# Minibinder mutants against a Nocardioides DUF2505 protein

The target is a DUF2505 domain-containing protein from Nocardioides.

Target sequence: MATRLTHDMPYDATPEQVSAMLDDVAFREAVCDRQGATHHEVSIDGDDVRVEFGRRTRGLPGYATKIVGDEVTIVQTETWTSPTHADIRLEIPGKPGDVSGTIDLAEADGGGCVETVVFDIRVKVPVVGGKIEGLLKDMIRDGLRKEHEVGRERLG

Starting binder: DDDDDDDDDDAFFDYKDGNGVFALLALAEAVQTFKKNASNSPDSAEKYEKFKKLLIKYLQKAEAARSQ

Here is the predicted structure of the unmutated complex.
């Protein structure tokens, strides 16, 4: 079955302040940079967010790199159905990874906001897909930790 | 035959930039493509076996690094 990731990002800021930050192109670009993207393109159009970014496929021998290249493109899309809830998808074109989930903003007990991201991660590769799902989960969690760092720097 | 994999171990060992998992996904795509074409092309059949071994090798390295 799919591998699930749930990651909470508490902020000393209201849900409205966090929502405004997520609607800011400069914030999205800063997150891509912190995550080590080789390039990025961010587009926010109403309730729709699109983040295209590149990641290097470092470590492959030259004969493999000549065939598969040294970079993959990831396309993150979000549809905000309310100021506090979005559907999110990470697409890696041509690759056998399928990553989708939700973003929720909720007022924390005692004030502040918790952003919760939930992903279901599926890698359709016989025999080894589950192991690759685990690695992808770790990478996505680390990326969310870096997003949280950028967010705390902006909001706090 | 000019492989240099000294950098490969460090890249798969360190998940901080995510490069290792994307390399695995790129290899997996290639393996699936070469497998699909193997019956029609001796070149694809050869590459299928070569890239399958590479995928398994790098997956093992990534799993070892993850478990630490």
């Amino acid at each position: 079955m799919a591998t699930r990731l749930t990651h909470d990002m508490p902020y000393d800021a209201t849900p409205e302040q966090v929502s405004a930050m997520l609607d800011d192109v400069a914030f999205r670009e800063a997150v891509c940079d912190r995550q080590g993207a080789t390039h990025h393109e961010v587009s926010i159009d109403g309730d729709d967010v699109r983040v295209e970014f590149g990641r290097r496929t470092r470590g492959l021998p030259g004969y493999a790199t000549k065939i598969v290249g040294d970079e993959v493109t990831i396309v993150q899309t979000e549809t905000w159905t309310s100021p506090t809830h979005a559907d999110i998808r990470l697409e890696i074109p041509g690759k056998p990874g399928d990553v989708s989930g939700t973003i929720d903003l909720a007022e924390a007990d005692g004030g502040g906001c918790v952003e919760t991201v939930v992903f279901d991660i599926r890698v359709k590769v016989p025999v080894v897909g589950g192991k690759i799902e685990g690695l992808l989960k770790d990478m996505i969690r680390d990326g969310l930790r870096k997003e949280h760092e950028v967010g705390r720097e902006r909001l706090g | 035959d000019d492989d240099d994999d000294d950098d490969d171990d460090d890249a798969f060992f360190d998940y901080k930039d995510g490069n290792g998992v994307f390399a695995l996904l790129a290899l997996a795509e290639a393996v699936q493509t070469f497998k699909k074409n193997a019956s029609n092309s001796p070149d694809s059949a050869e590459k299928y076996e070569k890239f399958k071994k590479l995928l398994i090798k790098y997956l093992q390295k990534a799993e070892a690094a993850r478990s630490q």

Every structure and every effect on binding described here comes from computation, not from experiment.

## The binder's helices and the target's loops

The first mutant is I56F, in binder helix 2, where isoleucine has no lasting contact with the target. Grafting it onto the starting design, the initial reference, leaves the predicted grip about the same. F56 reaches target V128, but this added contact seems to count for little, and I56 stays.

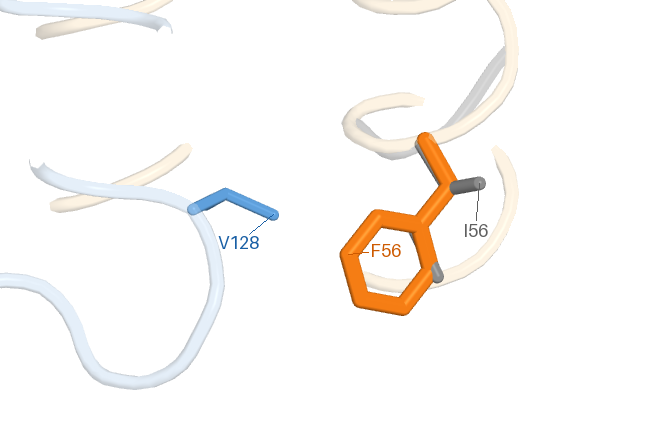
I56F beside target V128, with the old side chain in gray, the new one in orange and target residues in blue. The close-ups each come from a single predicted structure, whose polar contacts are dashed; the text goes by what most predictions agree on, which may be fewer bonds.

A23E changes a helix 1 alanine that lies against T57 and L60 in a target loop. With it installed, the binder is expected to be superior to the reference. E23 keeps those contacts, adds target G59, and hydrogen bonds to the backbone of R58 and G59. A carboxylate is a good partner for exposed backbone NH groups, which likely explains the gain. This mutant becomes the reference.

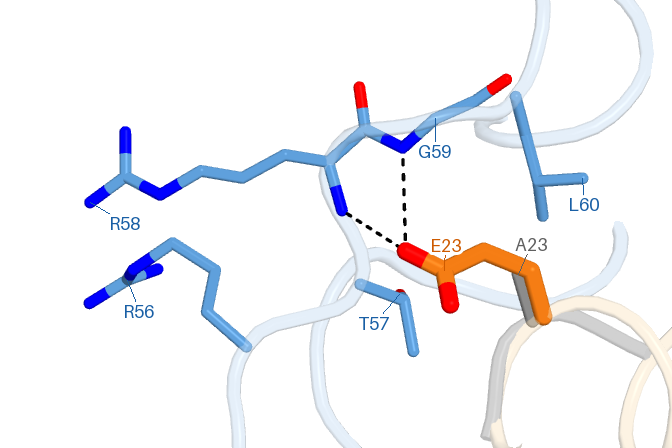
A23E with the target loop from R56 to L60.

A28R replaces a helix 1 alanine that only grazes target P96 and V125. The mutant's computed affinity sinks below the reference. R28 leans on V125, but binder L25 loses target P96 and V123, and binder Q32 loses its hydrogen bond to the target's K124 backbone. The long side chain may be pushing its neighbours away from the target. A28 stays.

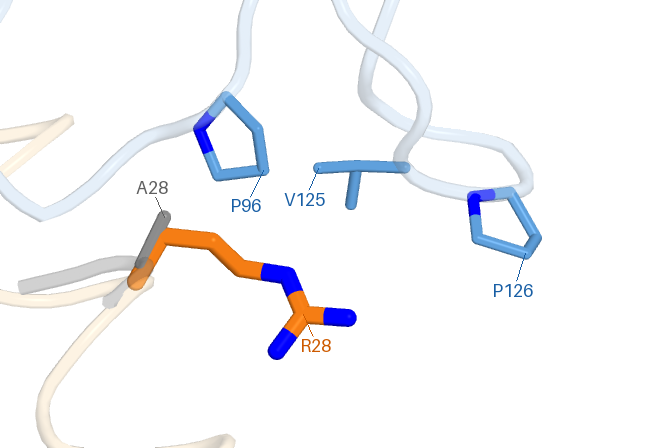
A28R with target P96, V125 and P126.

D7N+E23D alters a binder loop residue with no persistent target contact and shortens the glutamate bonded to target R58 and G59. Modelled recognition of the target is poorer, and neither change is kept. N7 remains out of contact, while D23 bonds to the G59 backbone but no longer to R58. Shorter reach is a plausible cause, though the two changes are not separated.

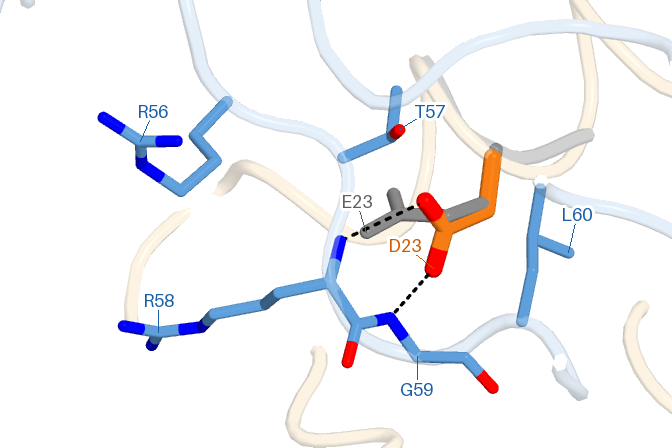
E23D with target residues R56 to L60.

## The hydrophobic patch and its polar rim

F22L+L24I changes two helix 1 residues. F22 sits against target R55, V72, I74 and M139, while L24 only brushes target L135. The affinity prediction is an improvement over the reference. L22 keeps the partners of the phenylalanine, and I24 now rests on target I132. These aliphatic shapes may fit the hydrophobic surface better, but neither can take the credit alone. Both pass into the new reference.

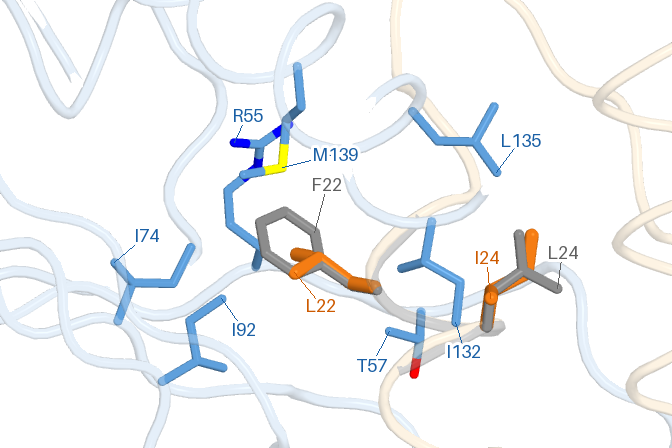
F22L+L24I among target R55, T57, I74, I92, I132, L135 and M139.

E63L removes the charge from a helix 2 residue lying against target K131. Added to the reference, it leaves the modelled grip essentially unchanged. L63 touches both K131 and L135 of the target, while binder E23 loses its hold on target G59. Gain and loss may cancel, and E63 is retained.

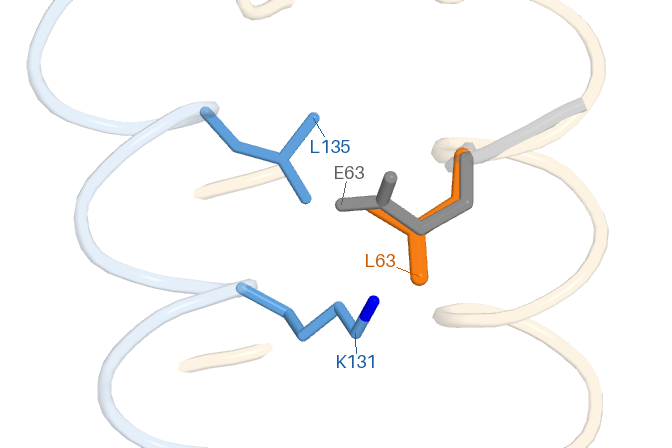
E63L with target K131 and L135.

E29Q+Y58K alters both binder helices. E29 lies along target G94 and K95 and forms a salt bridge with the lysine; Y58 contacts target G59 and L60 and hydrogen bonds to the G59 backbone. With both changes in place, the binder is predicted to be inferior. Q29 keeps its neighbours but cannot make the salt bridge, and K58 keeps the hydrogen bond without the ring's packing. Either loss could be responsible, and the pair is dropped.

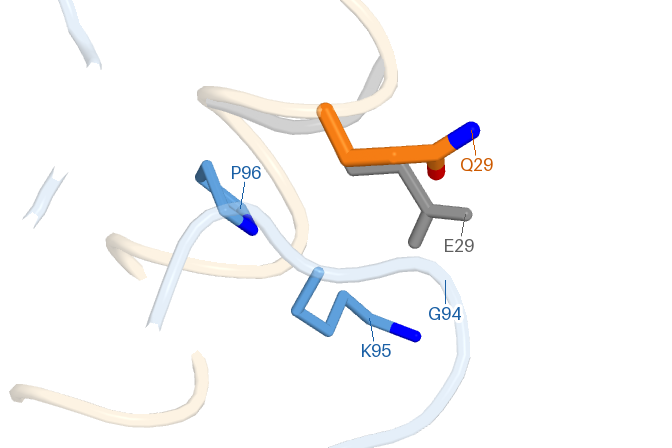
E29Q with target G94, K95 and P96.

E23L+L54E replaces the glutamate bonded to the target's R58 and G59 backbone, along with a helix 2 leucine touching target P61 and Y63. Predicted affinity falls below the reference, which stands. L23 still meets T57 and L60, but its side chain cannot hydrogen bond. E54 hardly reaches the target, and binder F51 loses Y63. Each change seems to put the wrong chemistry at its site, though their shares are unknown.

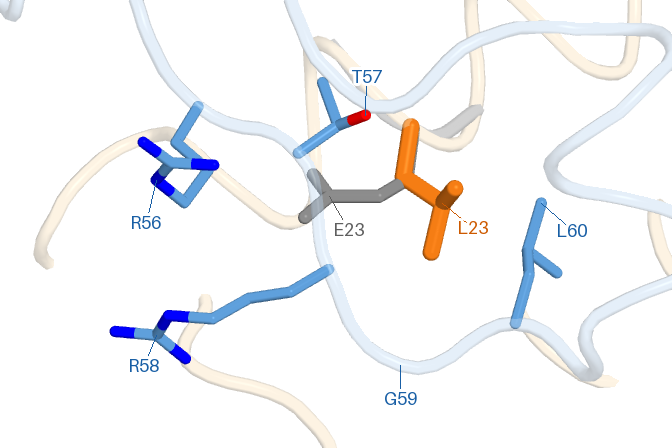
E23L with the target's R56 to L60 segment.

## Aromatic side chains and the face of helix 1

F34R replaces a helix 1 ring that rests on I67 in a target helix. Recognition is computed to be poorer, so F34 stays. R34 makes only glancing contact with I67, and binder E23 slips from target G59. A flexible, charged side chain is probably a poor cover for this nonpolar spot.

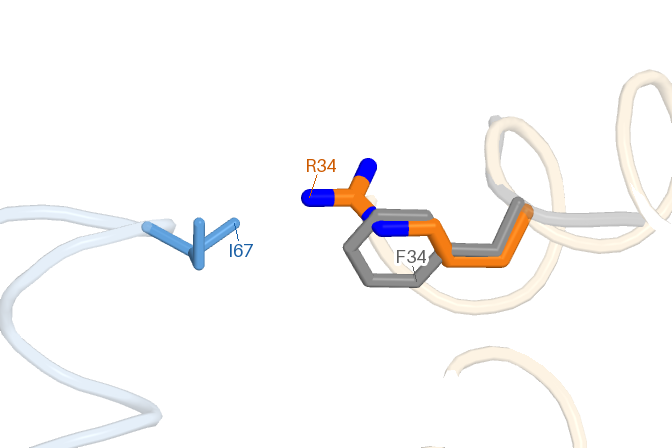
F34R beside target I67.

Y58W enlarges the helix 2 ring that touches target G59 and L60 and bonds to the G59 backbone. The affinity forecast is a decline from the reference. W58 keeps the packing but loses the hydrogen bond, and binder E23 loses its bond to G59 too. The tyrosine hydroxyl and ring together appear to suit this loop, and Y58 is retained.

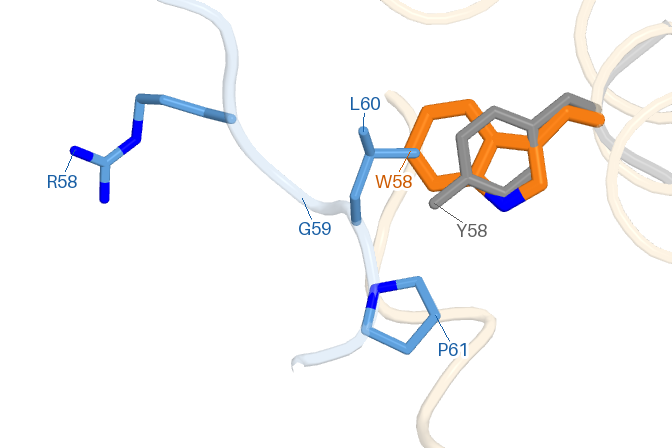
Y58W with target R58, G59, L60 and P61.

L22M+A28N changes the binder leucine that meets target R55, V72, I74 and M139, and the alanine at the edge of target P96, V125 and I132. Grafting the pair onto the reference greatly loosens the predicted grip, and it is discarded. M22 keeps the same partners and N28 stays marginal, so their own contacts do not explain so large a drop. Binder Q32 loses its bond to target K124, as it does with A28R, which may point to crowding at position 28.

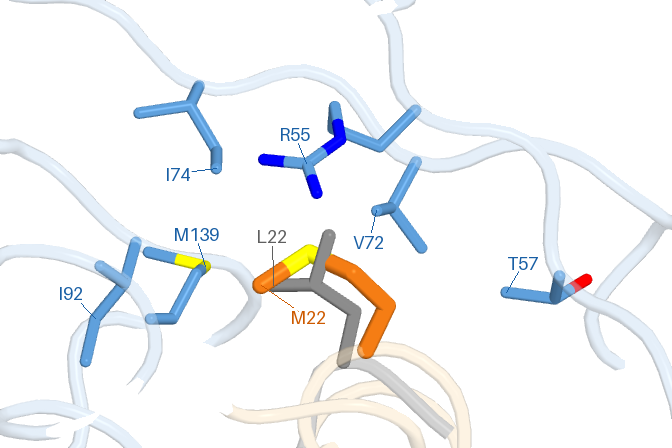
L22M among target R55, T57, V72, I74, I92 and M139.

E23Q swaps the carboxylate bonded to target R58 and G59 for an amide of similar length. The resulting binder is expected to be inferior, and E23 stays. Q23 holds the R58 backbone but lets go of G59. Length alone seems insufficient: glutamate has two charged acceptor oxygens to offer, whereas glutamine has a single neutral one.

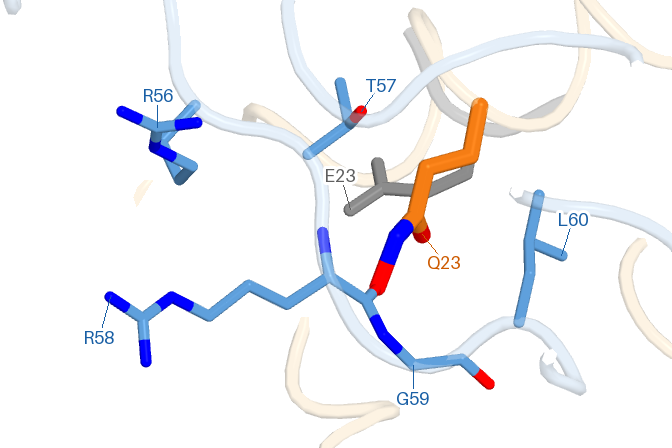
E23Q with target R56, T57, R58, G59 and L60.

## Contacts with the target's helices, strands and loop

A30L enlarges a helix 1 alanine that only just reaches target V68. The mutant's predicted affinity rises above the reference. L30 settles against A64, I67 and V68 of the target, probably filling a hydrophobic space that alanine leaves open. This apparently outweighs lost contacts elsewhere, including binder A26 with V68. The mutant becomes the reference.

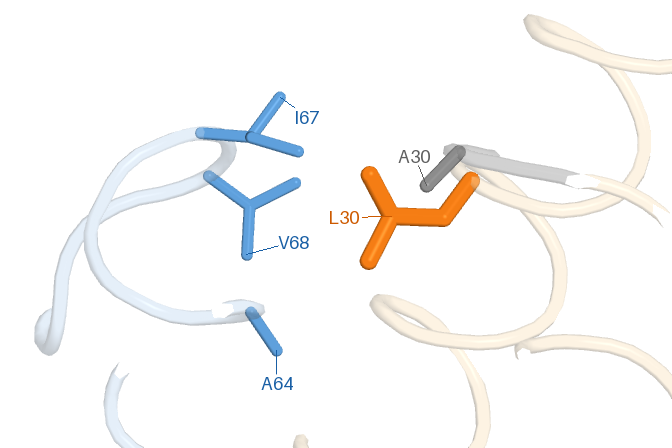
A30L with target A64, I67 and V68.

A62L makes the same substitution in helix 2, where alanine already sits against target L135. Modelled recognition is far poorer, so A62 stays. Despite its size, L62 scarcely contacts L135, and the binder's N-terminal loop rearranges: Y15 leaves target L135 and D9 leaves target Y63. There is probably no room here for a leucine.

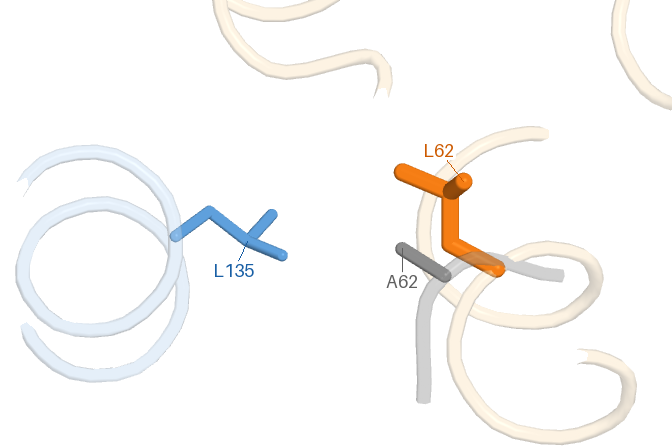
A62L beside target L135.

L22V+I24V trims the binder leucine facing target R55, V72, I74 and M139, and the isoleucine on target I132. The computed result is a decline in affinity from the reference. V24 still meets I132, but V22 no longer reaches I74 or M139. An underfilled site at position 22 is a likely contributor, although it is not isolated. Neither change is carried forward.

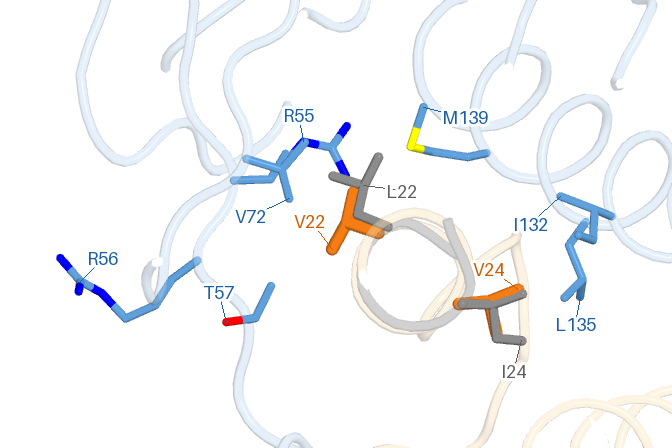
L22V+I24V with target R55, R56, T57, V72, I132, L135 and M139.

E23A restores the original alanine in place of the glutamate that lies along target T57, G59 and L60 and bonds to the loop backbone. On the current reference, it sharply weakens the predicted grip. A23 touches only L60, and the bonds to R58 and G59 disappear. This single change supports the glutamate's role as an anchor, and E23 is kept.

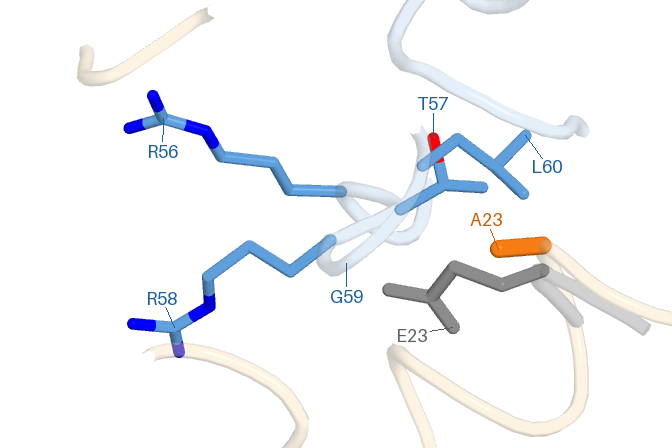
E23A with the target loop spanning R56 to L60.

D9E+L22A lengthens a binder loop aspartate that touches and hydrogen bonds to target Y63, and cuts back the leucine on target R55, V72, I74 and M139. With both installed, the binder is predicted to be inferior, and the reference stands. E9 preserves the interactions with Y63, whereas A22 retains only V72, and binder L25 loses target P96 and I132. Lost hydrophobic bulk is the likelier cause, though the pairing leaves this unproven.

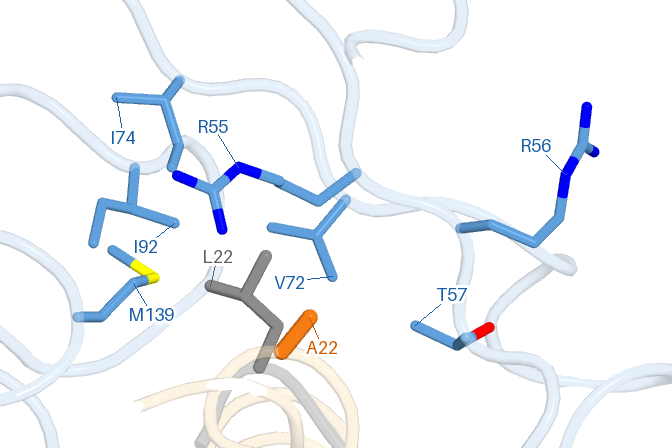
L22A with target R55, R56, T57, V72, I74, I92 and M139.

## What this target asks of a binder

The best design carries F22L+A23E+L24I+A30L. It is predicted to bind far better than the starting design, with a confidently modelled interface.

Final binder: DDDDDDDDDDAFFDYKDGNGVLEILALAELVQTFKKNASNSPDSAEKYEKFKKLLIKYLQKAEAARSQ

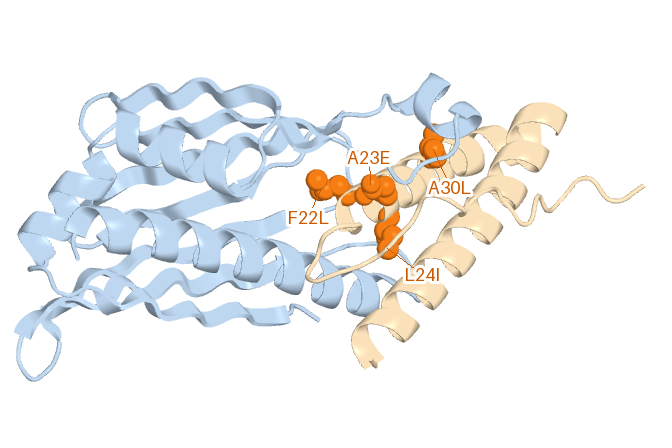
The whole final complex, with the target in pale blue, the binder in pale orange and the side chains that differ from the start as orange spheres.

The predictions favor a hydrophobic face on binder helix 1 with a well-placed polar anchor. The anchor is E23, whose length and charge suit the backbone of target R58 and G59. Alanine and glutamine do worse there, as do the pairs containing aspartate or leucine. Binder L30 and F34 supply nonpolar bulk against the target's A64 to V68 stretch. L22 and I24, favored as a pair, cover target V72, I74, M139 and I132.

Around this core, the models prefer tyrosine at binder position 58, where it both packs and hydrogen bonds at target G59. E29, which pairs with target K95, and L54, on target P61, also look worth keeping, though each is changed only alongside another residue.

The predictions argue against enlarging binder A28 or A62, placing arginine against target I67, or shrinking L22. Extra hydrophobic contact at binder positions 56 and 63 brings no computed gain. Added bulk seems to help where it fills an open nonpolar space without displacing the contacts that anchor the binder.